The target was NAC domain-containing protein 79-like, from the plant family Rubiaceae, and this sequence may be just one domain of it: MRFRPTDEELIRDYLRLRFWDLPITPAGIINDENVYNYPPDLLRKRWCGHDDRRMYFFTNLEMKDKSIINARHSVGEVGYWKATQAQAKITKNHPTLGTKTPLSYYKFVLDKNGKKVGRKQNWLMQEYTLPDNRSLDGELVLCVVYSHEKGKKKLPS

The starting binder was a 125-residue nanobody: EVQLVESGGGLVEAGGSLRLSCVASGLIPNPKVMAWFRQVPGQEREFVSHISKKDSQPYYADSVKGRFTISRDNAKNAMYLQMNELKPDDTAVYYCAAPATDIDSEGPTTYRKFWGQGTQVTVSS

Predicted structure:
Amino acid sequence: MRFRPTDEELIRDYLRLRFWDLPITPAGIINDENVYNYPPDLLRKRWCGHDDRRMYFFTNLEMKDKSIINARHSVGEVGYWKATQAQAKITKNHPTLGTKTPLSYYKFVLDKNGKKVGRKQNWLMQEYTLPDNRSLDGELVLCVVYSHEKGKKKLPS
Amino acid sequence: EVQLVESGGGLVEAGGSLRLSCVASGLIPNPKVMAWFRQVPGQEREFVSHISKKDSQPYYADSVKGRFTISRDNAKNAMYLQMNELKPDDTAVYYCAAPATDIDSEGPTTYRKFWGQGTQVTVSS
């Protein structure tokens, strides 16, 4: 059995419930983890789920960088997540159910001149948020982390 | 101290209407979002509706959409739920909830969720 919630389901049945501290069924299907504390390879080791292609985490964003266009979510000194597009609204006969933001992972490497540069990796993330729950003090988000292998057919469902 | 007080519940025949109220006391700033939930004994609380302070755009669970209308009065720090075309399946205890700051509290209490004690709604067939 595959766990493949839609965008609407992720907001309605998981993120909203977690925000209000309500039980999620089944318990533990989405892990509580700050995804920005670990590179994706280490997140894989901490992931406790059935689908080895997609990892699902609740993350509480504690700090934010007001530089929205070029915002980086640093992962220690080893890399960062960078938004690839602006937030997209998730709407279905409603003004706004929630939003999602795609991000790509970059690993720090040295170029031939010894300068520290980011090298795009095969790790992607969708970061989901609730409407009007953003604050400067913190924000609960749901993160879907997966790899996109070059030249390979995308995973079905 | 922060309190959310629901009122307006009662017994009503199917097809009837009720208006629930929720008044927040002890809050200085109006909450960014307020919500209604309902619960049948032995079941988990079910989301009904929410409304934000910022743009006042409501959202409804599919089971109540078109029949229920949520609103809020920021000046009175109050939220309302107009329930029309009530069905026996709407029978539940209705709870008001908000993420709010306790005015007597110090520290990072802005992330707490406060729940009212609930008001019973019973819809007879």

The site centred on the target's helical residues Phe19 and Trp20. Trp20 was surrounded by the binder's Val33 and Ala35 from CDR1, Ala97, Pro99 and Lys113 from CDR3, and Phe37 and Trp115 from the framework. Framework residues also met the target's Arg16, Leu22 and Pro23, while CDR2 reached its Pro95, Leu97 and Asp132. Numbering runs sequentially along each chain, without an antibody scheme.

All structures and outcomes here were computed, not measured. Each variant was built on, and compared with, the best design so far, called the reference.

Thr101Ile, in CDR3, ranked worse than the starting design. The threonine had no stable contact with the target, and the variant could not be placed reliably, so the contacts do not explain the loss.

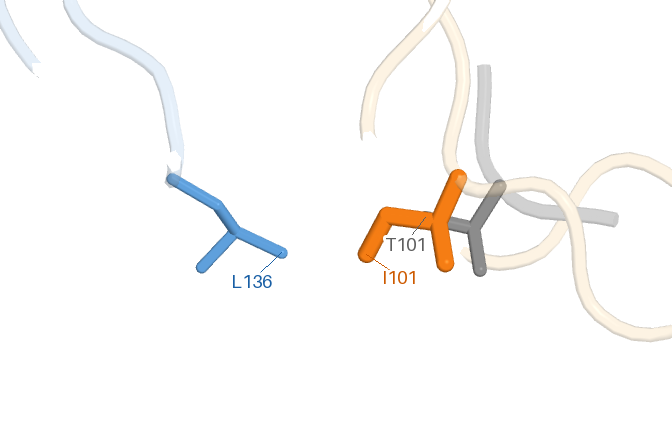
Thr101Ile near the target's Leu136, with the old side chain in gray, the new one in orange and target residues in blue. The close-ups each come from a single predicted structure, whose polar contacts are dashed; the text counts only contacts that most of the models share.

With Ala35Pro, predicted binding was far weaker. The small CDR1 alanine had rested against the target's Trp20, and the variant had no dependable binding pose. Proline restricts the backbone and removes an amide hydrogen, so it may have distorted the surface that received the tryptophan.

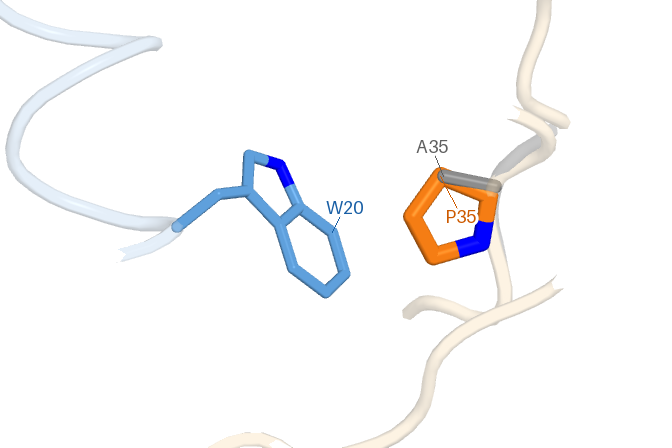
Ala35Pro beside the target's Trp20, with the variant laid onto the reference pose.

Pro99Arg was expected to hurt. This CDR3 proline had lain against both Phe19 and Trp20 of the target, and with arginine the complex became uncertain. A long, charged side chain was probably a poor fit beside those two aromatic rings.

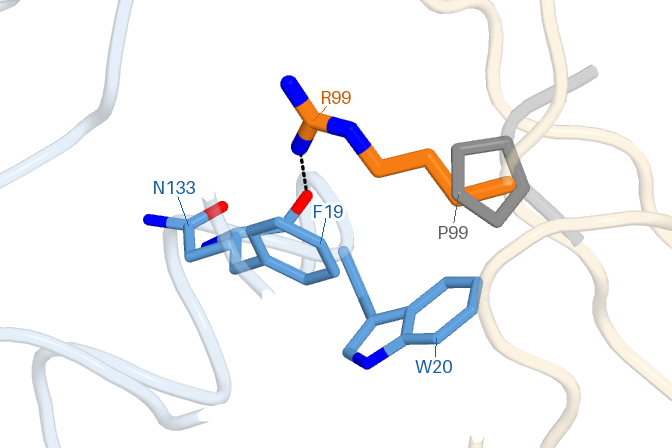
Pro99Arg with the target's Phe19, Trp20 and Asn133.

Lys54Thr left predicted binding essentially unchanged and was not kept. The CDR2 lysine had grazed the target's Asp132, and threonine only grazed Arg134, which also gained a contact from the binder's Lys32. The charge at this peripheral position seemed to matter little.

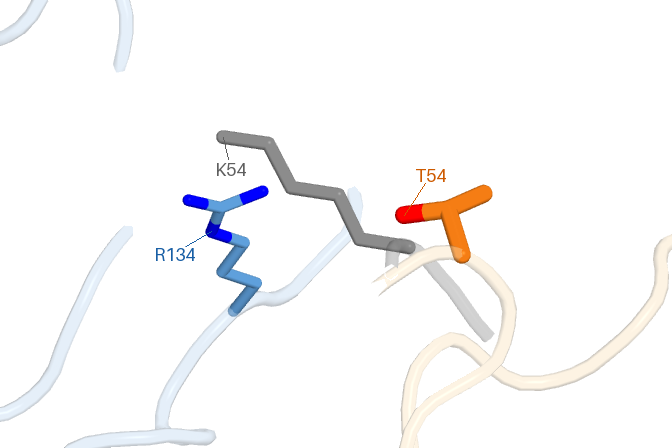
Lys54Thr near the target's Arg134, with the old binder laid onto the new pose.

Pro29Ser + Tyr111Trp ranked worse. Pro29, in CDR1, had made no lasting contact, and Tyr111, in CDR3, had only brushed the target's Asp137. With no trustworthy pose for the variant, the contacts could not say which mutation was responsible.

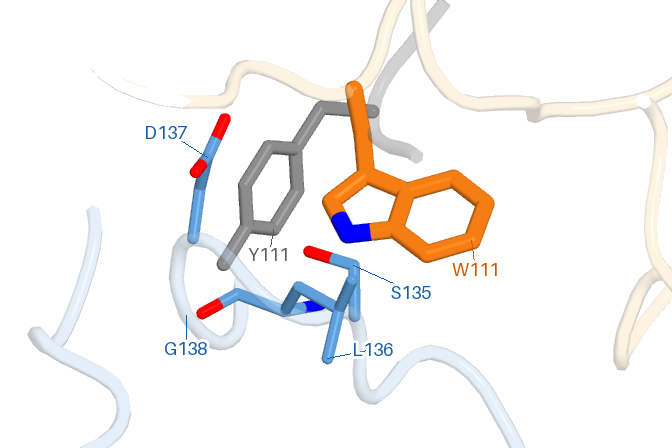
Tyr111Trp beside target residues Ser135 to Gly138.

Tyr111Thr improved predicted binding and became the reference. In place of the tyrosine's glancing contact, residue 111 now made a backbone hydrogen bond with the target's Asp137. A smaller side chain may have let this stretch of CDR3 settle closer to the target loop.

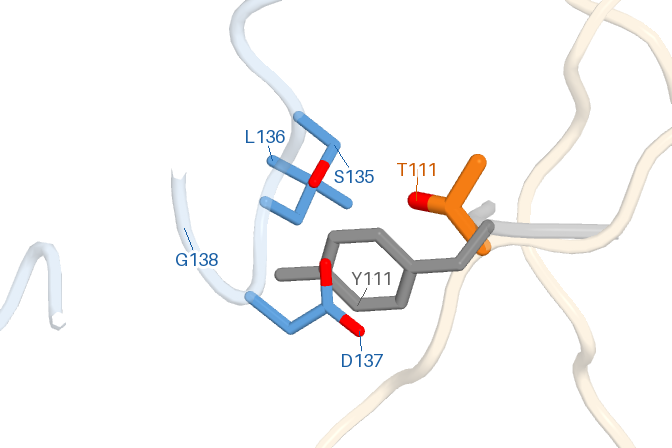
Tyr111Thr beside target residues Ser135 to Gly138.

Val33Thr + Pro58Leu + Tyr59His ranked far worse. Val33 had touched the target's Trp20, while in CDR2 Pro58 had skimmed its Pro95 and Tyr59 had leaned on its Arg16 and Leu97. The variant's placement was unreliable. Making two packing residues more polar could have been costly, as could freeing the backbone at position 58.

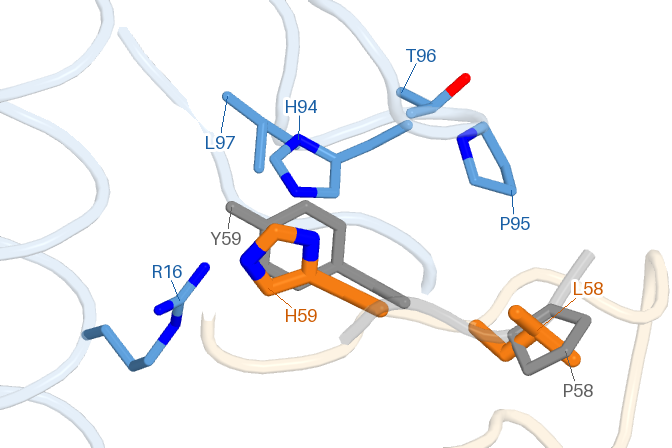
Tyr59His and Pro58Leu with the target's Arg16, Pro95 and Leu97.

The modelled interface deteriorated sharply with Ser52Tyr + Pro58Asp + Lys113Met. Ser52, in CDR2, had hydrogen-bonded to the target's Asp132, and Lys113 to the backbone of its Phe19, whereas Pro58 had been marginal. No convincing pose emerged. Methionine cannot donate lysine's side-chain hydrogen bond, and tyrosine is much bulkier than serine, so there was more than one plausible cause.

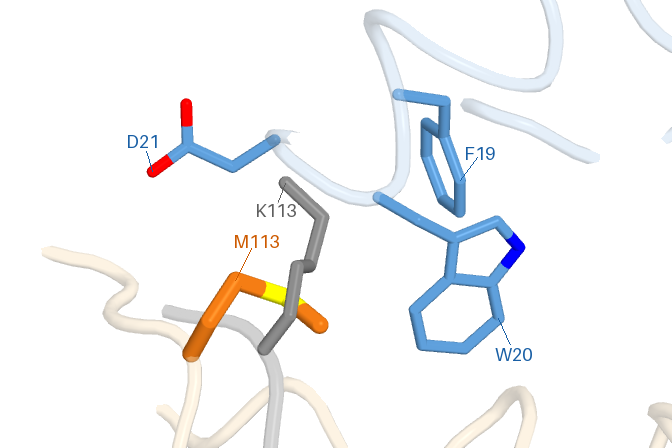
Lys113Met with the target's Phe19, Trp20 and Asp21.

Ala35Met + Ser52Arg + Lys113Tyr greatly reduced predicted binding. All three mutations added bulk where the binder already met the target: at Trp20, at Asp132 and across the Phe19–Trp20 pair, respectively. Crowding is a reasonable guess, although the complex was too uncertain to show it.

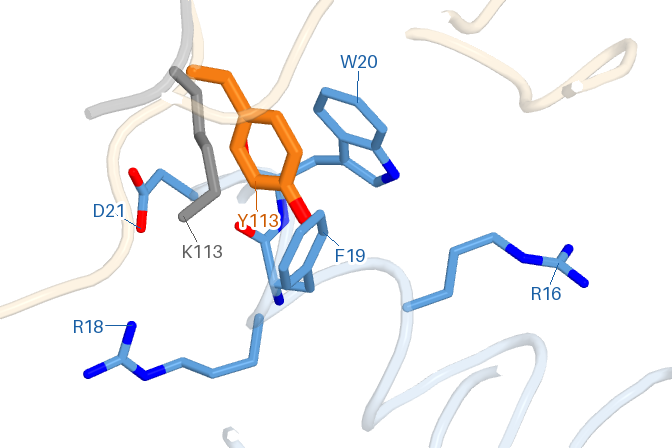
Lys113Tyr near the target's Phe19, Trp20 and Asp21, with the variant laid onto the reference pose.

Tyr59Asn + Pro99Met + Thr101Ser ranked worse. Met99 kept proline's contacts with the target's Phe19 and Trp20, and Ser101 just reached its Leu136. The clearest difference was at binder position 59, where the tyrosine's packing against the target's Arg16 and Leu97 dwindled to faint touches. Asparagine may have been too short and polar for that patch, though it was not tested alone.

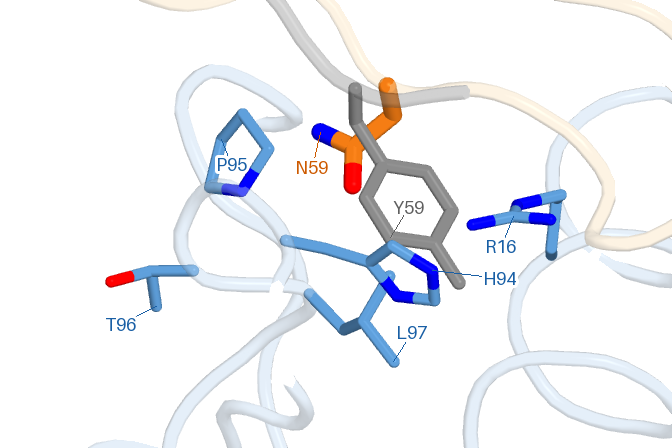
Tyr59Asn with the target's Arg16, Pro95 and Leu97.

For Lys113Arg, predicted binding was weaker. Arginine kept the hydrogen bond to the target's Phe19 backbone, still lay along Phe19 and Trp20, and added a contact with Asp21. Those contacts do not account for the result, but they show that conserving a charge and touching more residues need not improve a design.

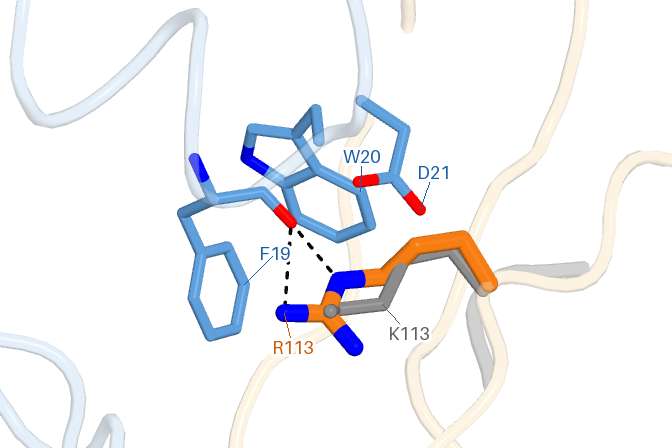
Lys113Arg with the target's Phe19, Trp20 and Asp21.

Thr111Trp was expected to hurt. The backbone hydrogen bond with the target's Asp137 disappeared, and the large indole only skimmed Ser135, Asp137 and Gly138. This fitted the idea that a bulky ring at position 111 held CDR3 away from the target loop.

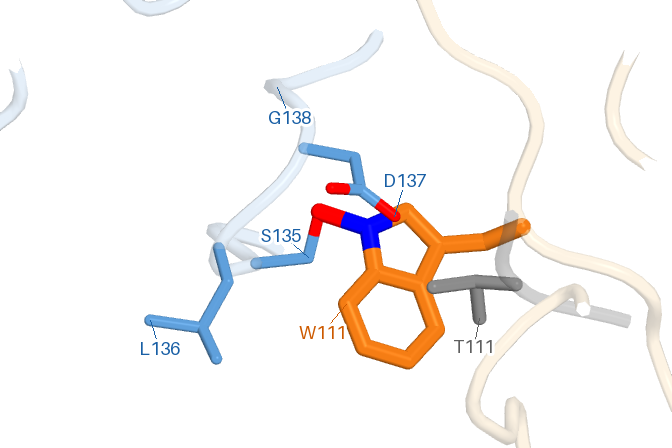
Thr111Trp beside target residues Ser135 to Gly138.

Pro99Leu + Thr109Ile reduced predicted binding. Leu99 still met the target's Phe19 but lost Trp20, as did the binder's Val33. Position 109, also in CDR3, stayed on the fringe near the target's Leu136. A new salt bridge between the binder's Lys113 and the target's Asp21 evidently did not compensate. The larger leucine may have loosened the fit around Trp20, although Thr109Ile could also have contributed.

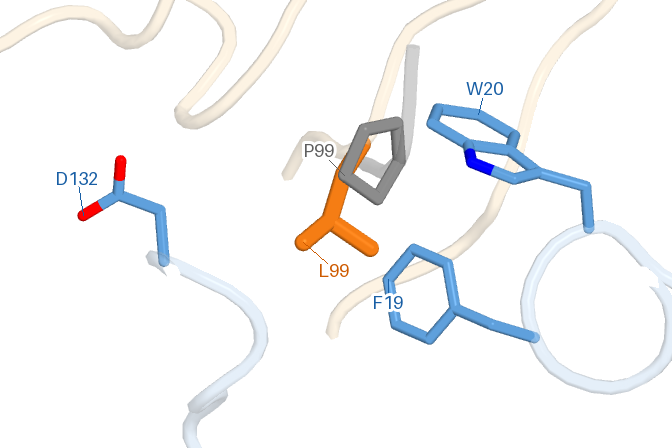
Pro99Leu with the target's Phe19, Trp20 and Asp132.

Lys32Arg + Pro99Ala + Pro108Arg ranked better, and all three mutations joined Tyr111Thr in the reference. Ala99 retained both of the target's aromatic rings, and the binder's Thr111 now rested on Phe19 too. Arg108, in CDR3, lightly touched the target's acidic Asp137, where proline had made no steady contact.

There were apparent costs as well. In CDR1, Lys32 had lain against the target's Arg134 and hydrogen-bonded to its backbone, whereas Arg32 made only fleeting contacts. The binder's Tyr59 lost the target's Arg16, and Lys54 came close to the like-charged target Arg134. Alanine may have made room for a closer fit around Phe19, but no single mutation can be credited.

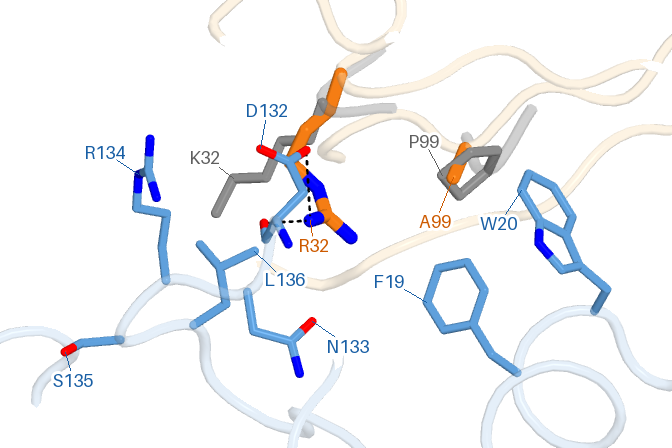
Lys32Arg and Pro99Ala with the target's Phe19, Trp20 and Asp132 to Leu136.

With Pro58Thr + Tyr59Leu the modelled interface improved, and this variant became the reference. The local contacts hardly changed: Thr58 grazed the target's Pro95, and Leu59 covered Pro95 and Leu97 as the tyrosine had. Elsewhere, the binder's Val33 gained the target's Phe19, and its Lys54 no longer sat close to the target's Arg134. Leucine suits a nonpolar patch, and the pair may have allowed a small, favorable shift of the whole binder.

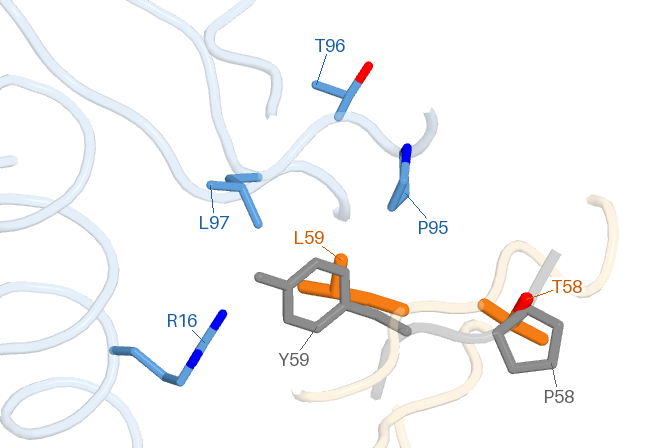
Tyr59Leu and Pro58Thr with the target's Arg16, Pro95 and Leu97.

Ala35Trp + Thr111Phe + Lys113Glu ranked far worse. All three original residues had touched the target's Phe19 or Trp20, and the variant could not be positioned with confidence. Two large rings may have overfilled the site, while glutamate reversed the charge at position 113 and removed a hydrogen bond donor.

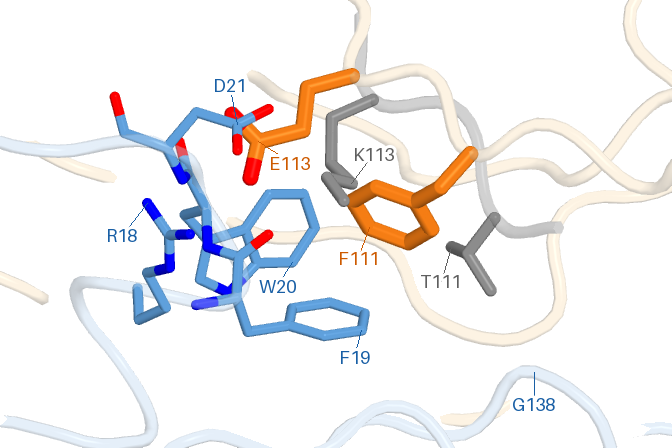
Thr111Phe and Lys113Glu near the target's Phe19, Trp20 and Gly138, with the variant laid onto the reference pose.

The best design overall carried Lys32Arg + Pro58Thr + Tyr59Leu + Pro99Ala + Pro108Arg + Tyr111Thr. It ranked far better than the start and had a confidently predicted interface. Its sequence was: EVQLVESGGGLVEAGGSLRLSCVASGLIPNPRVMAWFRQVPGQEREFVSHISKKDSQTLYADSVKGRFTISRDNAKNAMYLQMNELKPDDTAVYYCAAAATDIDSEGRTTTRKFWGQGTQVTVSS

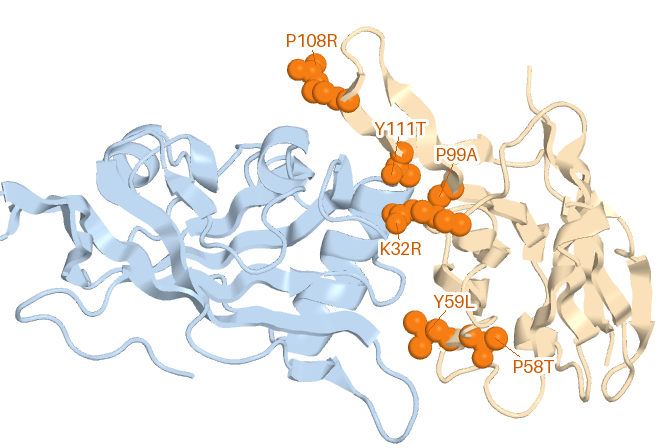
The final complex, with the target in pale blue, the binder in pale orange and side chains that differ from the start as orange spheres.

Above all, the predictions favored a close, largely nonpolar fit around the target's Phe19 and Trp20. In the final binder, the compact Val33, Ala35, Ala97, Ala99 and Thr111 met these rings, while the aromatic Phe37 and Trp115 covered Trp20 and Leu22. Lysine was preferred at binder position 113, where it lay along both rings and hydrogen-bonded to the Phe19 backbone.

Around that core, the favored design put a hydrophobic leucine at position 59 against the target's Pro95 and Leu97, and gave the charged rim polar partners. In the final model, the binder's Arg32 formed a salt bridge with the target's Glu139 and a hydrogen bond to its Asp132 backbone. The binder's Thr109 hydrogen-bonded to the target's Asp137, and its Asp62 paired with the target's Lys92.

The predictions argued most directly against proline at binder position 35, arginine at 99 or 113, isoleucine at 101 and large aromatics at 111. Other bulky residues at 35, 52 or 99, and histidine or asparagine at 59, also looked best avoided, though they were only tried alongside other mutations.